Client: The target is acylphosphatase from Bacillota.

Target sequence: MNFFKKFQTKYPKNPISATTEPLPIGDEVRMHYRFTGLVQGVGFRVEMWRRAMNMKLTGWVKNNFDGSVDAELQGPRQRIEKLIQQMHEIPRIHIETMDCQEIPLQEESEFELLNY

Starting nanobody: DVQLVESGGGLVQAGGSLRLSCAASGFTFSSSFMYWGRQAPGKGREWVSGITPSGAITAYASSVKGRFTISRDNAKNTLYLQMNNLKPEDTALYYCVKGNRFSSGRSDFDDASDYWGQGTQVTVSS

Consultant: All the structures and binding changes discussed here are computational predictions, not experimental observations.

Client: Numbering sequentially along each chain, what does Phe33His in the binder's CDR1 do?

Consultant: It is disfavored by the calculation, so the starting design remains the baseline. Phe33 rests against the target's Met31 and Cys100. Histidine is smaller and more polar, which may suit those sulfur-containing side chains less well, but the variant has no reliable pose to check that against.

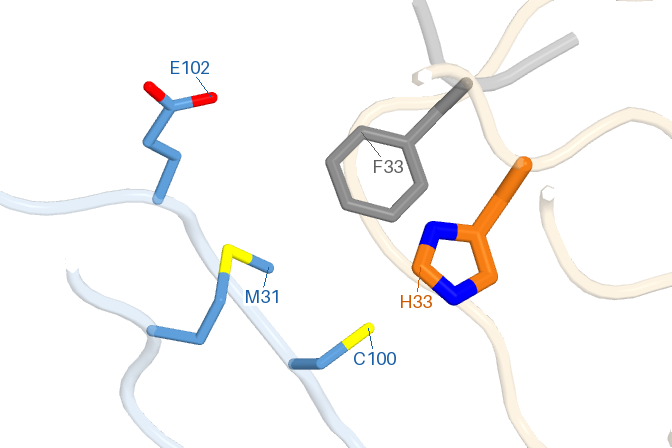
Phe33His near target Met31 and Cys100, with the old side chain in gray, the new one in orange and target residues in blue. Dashes in these pictures mark polar contacts in a single prediction; the text counts only contacts that most of the models share.

Client: What about Thr52Pro with Ser54Thr, in CDR2?

Consultant: The calculation disfavors the pair. In the baseline, both binder residues hydrogen-bond to Glu81 on a target helix. Proline has no hydroxyl and restricts the backbone, while threonine adds a branch at position 54. Either could disturb the loop, though the variant cannot be placed with confidence.

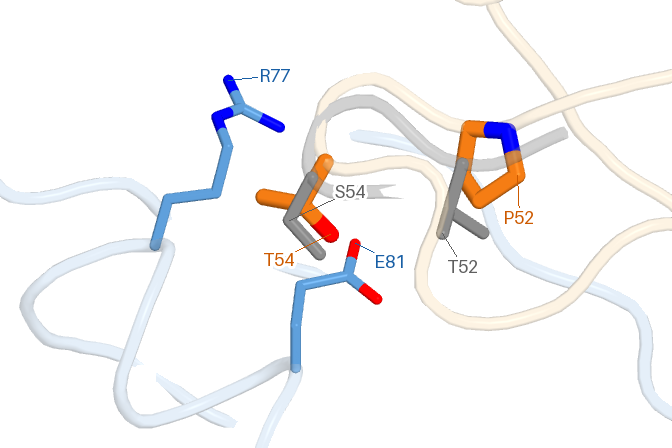
Thr52Pro and Ser54Thr beside target Arg77 and Glu81.

Client: How does Ser54Tyr fare?

Consultant: It is strongly favored and becomes the baseline. Serine's side-chain hydrogen bond to target Glu81 goes, but the backbone bond stays, and the ring lies against Arg77, Gln78 and Glu81 of the helix. Binder Ala56 also gains packing and a backbone hydrogen bond with Glu81. The benefit may come from the ring covering those long side chains, from a better-seated loop, or both.

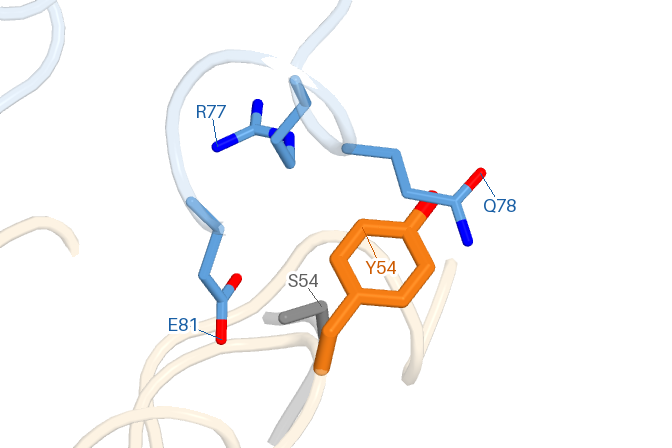
Ser54Tyr with target Arg77, Gln78 and Glu81.

Client: And Ser31Arg in CDR1 with Gly105Arg in CDR3?

Consultant: This variant is disfavored, and neither change is kept. The original residues only graze the target. Arg31 makes a salt bridge to target Glu102 and a hydrogen bond to the backbone of target Gly26, while Arg105 meets the target's Thr97 and pairs with its Asp99.

However, Arg31 also sits near target Arg77, and binder Asp108 comes close to Asp99. Repulsion between these like charges may outweigh the new salt bridges.

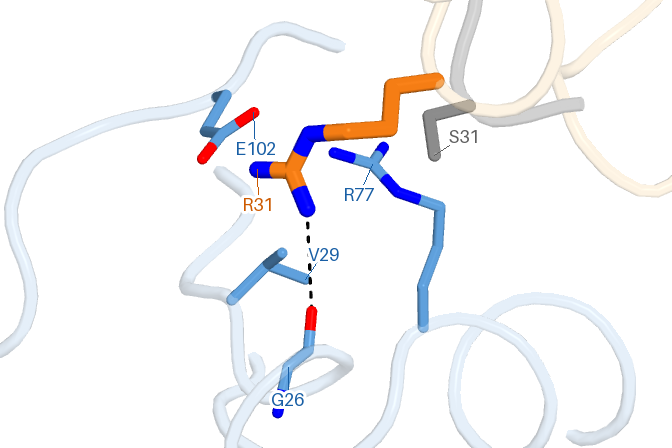
Ser31Arg among target Gly26, Val29, Arg77 and Glu102.

Client: What happens with Ala56Leu and Ser107Arg?

Consultant: The calculation favors them, and both enter the baseline. Leu56 keeps alanine's backbone bond to target Glu81 and its packing on Glu81 and Gln85, and also reaches Lys82 on that helix. Binder Thr52 now leans on Glu81, although binder Ile57 leaves target His88.

Arg107 makes no lasting target contact. Leucine covering the hydrocarbon portions of the helix side chains is therefore the likelier explanation, but no variant isolates it.

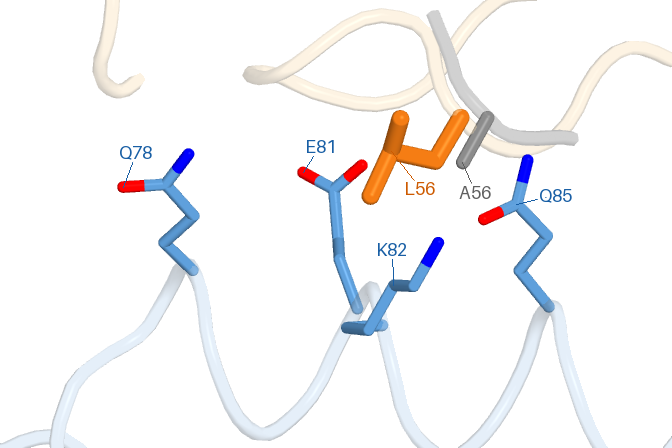
Ala56Leu alongside target Gln78, Glu81, Lys82 and Gln85.

Client: Suppose the binder takes Ile57Leu and Ser104Trp.

Consultant: That combination is heavily disfavored. Ile57 touches both Ile84 on the target's helix and Met98 on its strand, whereas leucine gives up Met98 for the helix's Gln85 and His88. Trp104 keeps the backbone pairing with Met98 and packs against it, but loses serine's additional hydrogen bond. Binder Phe102 also stops packing on target Cys100. The fit along the strand seems to suffer, and either change could be responsible.

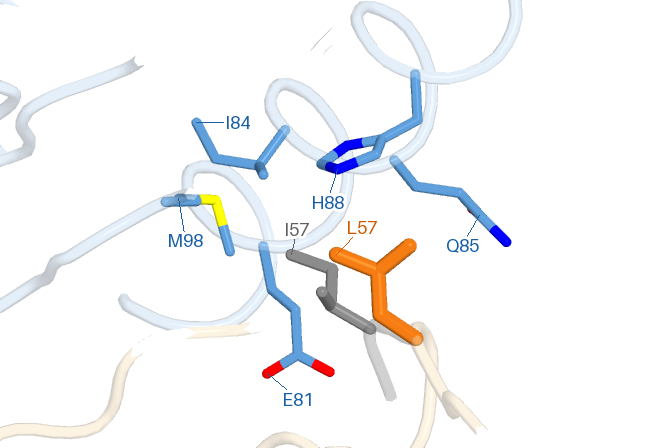
Ile57Leu with target Ile84, Gln85, His88 and Met98.

Client: What comes of Leu56Thr plus Ser103Asp?

Consultant: The calculation disfavors it by a wide margin. Thr56 hydrogen-bonds to target Glu81, but leucine's backbone bond is lost, along with its packing on the target's Glu81 and Lys82. Ser103 had a hydrogen bond to target Asp99, and aspartate puts a negative charge beside that carboxylate. Repulsion and reduced packing probably both contribute.

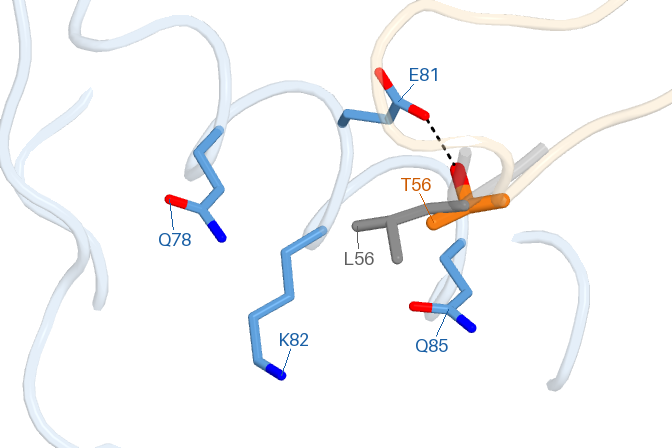
Leu56Thr facing target Glu81, Lys82 and Gln85.

Client: How about Pro53Ser with Leu56Tyr?

Consultant: The result is about neutral, so the baseline keeps Pro53 and Leu56. Ser53 trades proline's packing on target Arg77 for a backbone bond to target Glu81. Tyr56 covers the same helix residues as leucine and adds packing and a hydrogen bond with target Gln78, but lacks the backbone bond to Glu81. The gains and losses appear to cancel.

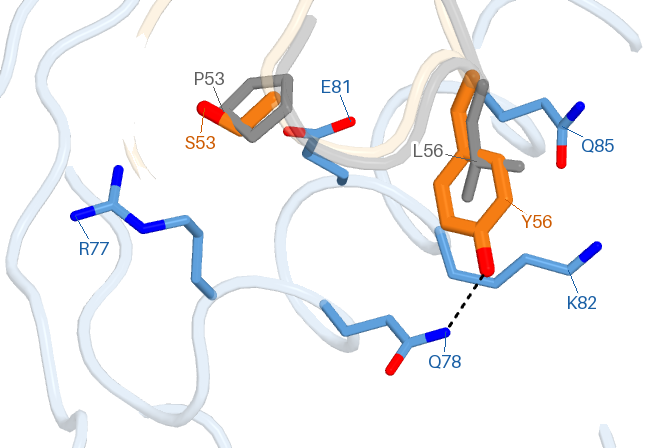
Pro53Ser and Leu56Tyr with target Arg77, Gln78, Glu81, Lys82 and Gln85.

Client: And Ser103Arg together with Arg107Asp?

Consultant: This pair is favored by the calculation and carried forward. Arg103 lies against target Asp99 and replaces serine's hydrogen bond with a salt bridge. Binder position 107 has no persistent target contact with either charge. Charge pairing at 103 is the natural inference, consistent with the aspartate variant, though an indirect effect from 107 remains possible.

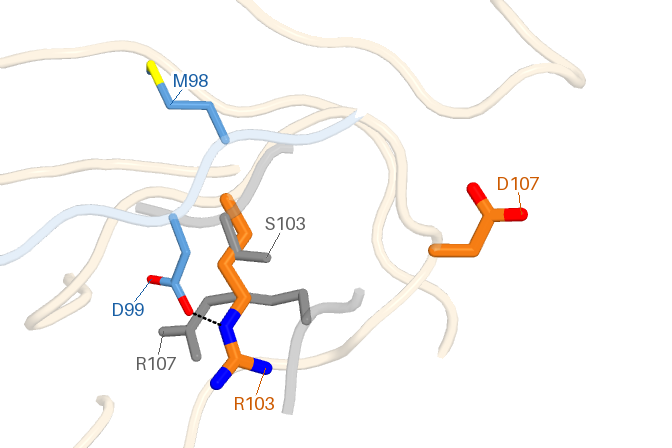
Ser103Arg and Arg107Asp, shown with target Met98 and Asp99.

Client: What do Phe102Tyr and Arg103Ser do?

Consultant: Together they are disfavored. Tyr102 reproduces phenylalanine's packing on target Met98 and Cys100 and its backbone pairing with Cys100, so the hydroxyl adds no evident contact. Ser103 returns to a hydrogen bond with target Asp99. Losing the salt bridge is the plausible cost, but tyrosine could carry one too.

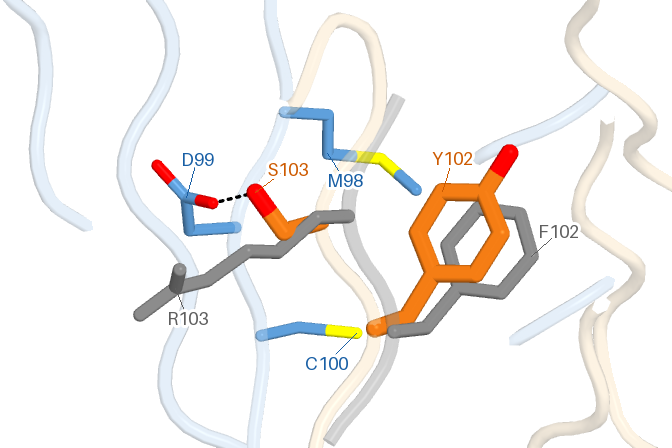
Phe102Tyr and Arg103Ser along target Met98, Asp99 and Cys100.

Client: What is the prediction for Tyr54Asn?

Consultant: The calculation strongly disfavors it. Tyr54 lies across the target's Arg77, Gln78 and Glu81, while the asparagine variant yields no trustworthy binding arrangement. A short polar amide may sit poorly in this loop, but there are no new contacts to show why.

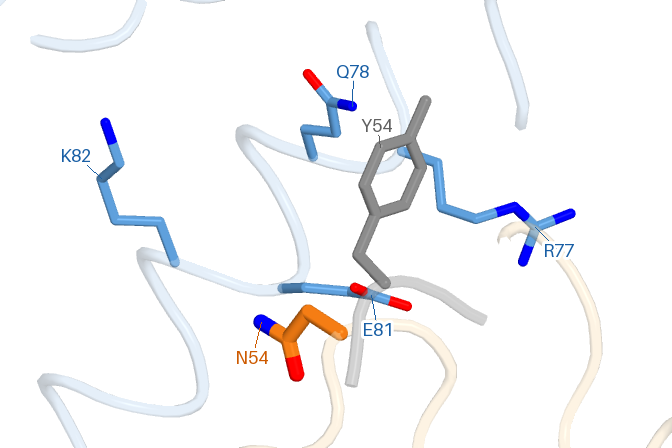
Tyr54Asn near target Arg77, Gln78, Glu81 and Lys82.

Client: And for Tyr54Ser with Ser104Arg?

Consultant: Disfavored, so the baseline stands. Ser54 bonds to target Glu81 through both side chain and backbone, but no longer reaches target Arg77. Arg104 simply preserves the backbone pairing with target Met98, and binder Arg101 loses a salt bridge to target Asp99. Either loss could matter.

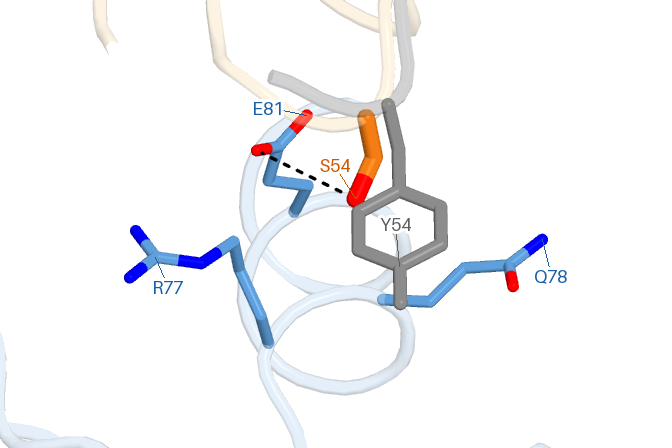
Tyr54Ser beside target Arg77, Gln78 and Glu81.

Client: Where do Thr52Leu and Gly55Asp lead?

Consultant: To a variant the calculation sharply disfavors. Leu52 still touches target Glu81 but cannot make threonine's hydrogen bond. Gly55 only brushed Glu81, and aspartate finds no stable partner while adding negative charge to a loop that faces an acid.

The binder also shifts: its Phe33 leaves target Cys100, its Ile57 leaves target Met98, and its Leu56 loses the backbone bond to Glu81. One or both original residues may help position the whole interface.

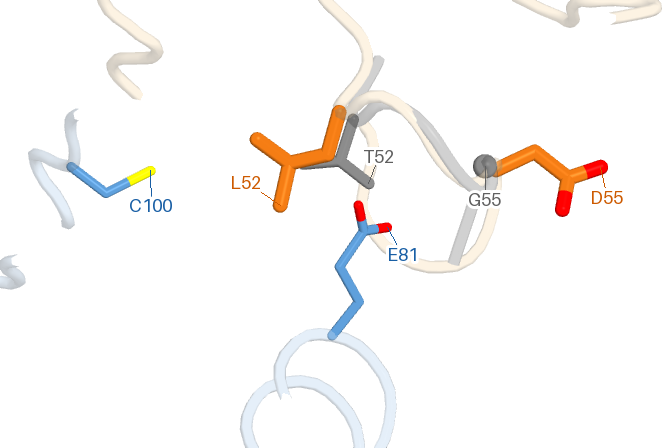
Thr52Leu and Gly55Asp with target Glu81 and Cys100.

Client: What if Tyr54Ser is combined with Arg103Ser?

Consultant: That is disfavored relative to the baseline. Ser54 again gains a side-chain bond to target Glu81 and loses contact with target Arg77. Ser103 gives up the salt bridge and scarcely reaches the target's Met98 and Asp99. A new backbone bond from binder Gly55 to Glu81 apparently does not compensate.

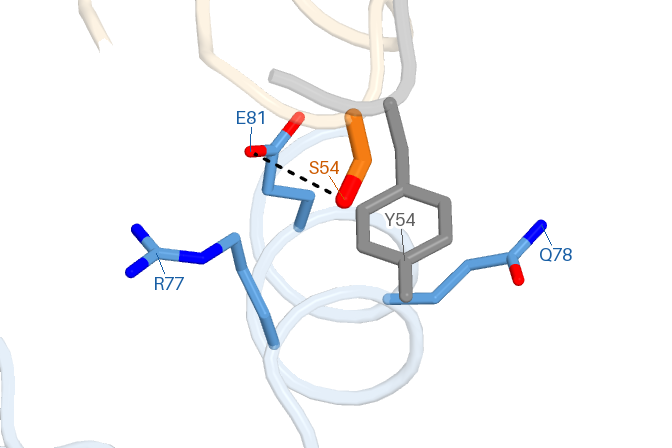
The Tyr54Ser change, with target Arg77, Gln78 and Glu81.

Client: How does Tyr54Gly compare?

Consultant: The calculation has no clear preference, and Tyr54 stays. The ring's packing disappears, as does that of binder Thr52 on target Glu81. In exchange, the Gly54 backbone bonds to target Gln78 as well as Glu81, binder Gly55 bonds to Glu81, and binder Phe33 reaches target Gln101.

So a ring is not essential here. Glycine's flexibility may let the backbone settle against the helix in a way that serine and asparagine do not.

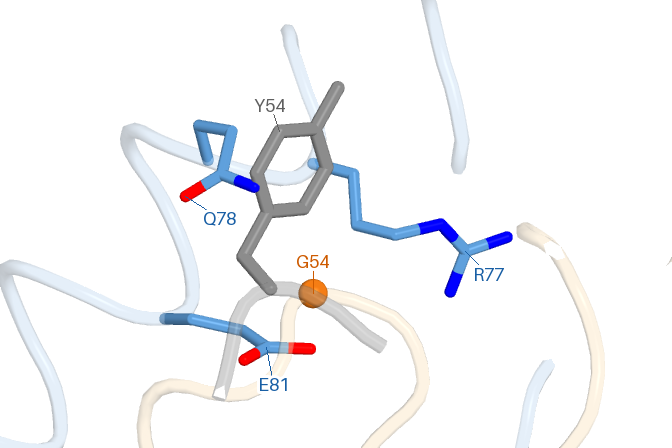
Tyr54Gly next to target Arg77, Gln78 and Glu81.

Client: Which design comes out best overall?

Consultant: The one carrying Ser54Tyr, Ala56Leu, Ser103Arg and Ser107Asp relative to the start. It is strongly favored over the starting nanobody, and its interface is predicted with confidence.

Final sequence: DVQLVESGGGLVQAGGSLRLSCAASGFTFSSSFMYWGRQAPGKGREWVSGITPYGLITAYASSVKGRFTISRDNAKNTLYLQMNNLKPEDTALYYCVKGNRFRSGRDDFDDASDYWGQGTQVTVSS

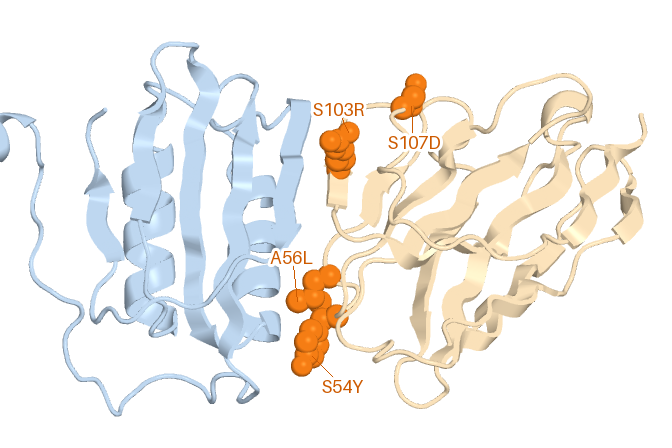
The whole final complex, with the target in pale blue, the binder in pale orange and side chains that differ from the start as orange spheres.

Client: What does this target want from a binder, then?

Consultant: The predictions favor a binder that holds the helix with CDR2 and the strand with CDR3. On the helix, target Glu81 takes hydrogen bonds from the binder's Thr52 hydroxyl and loop backbone. Binder position 54 does best with tyrosine or glycine, and position 56 with a large side chain: leucine, or tyrosine when paired with Ser53. The binder's hydrophobic Phe33, Ile57 and Phe102 cover the target's Met31, Ile84, Met98 and Cys100.

Along the strand, the predictions favor backbone pairing from binder positions 102 and 104, with Arg101 and Arg103 meeting target Asp99.

They argue against histidine at binder position 33 and asparagine or serine at 54. Less certainly, because the changes came in pairs, they also discourage removing the hydroxyl at 52, placing acids at 55 or 103, reshaping Ile57, enlarging Ser104, or adding salt bridges that bring like charges together as well.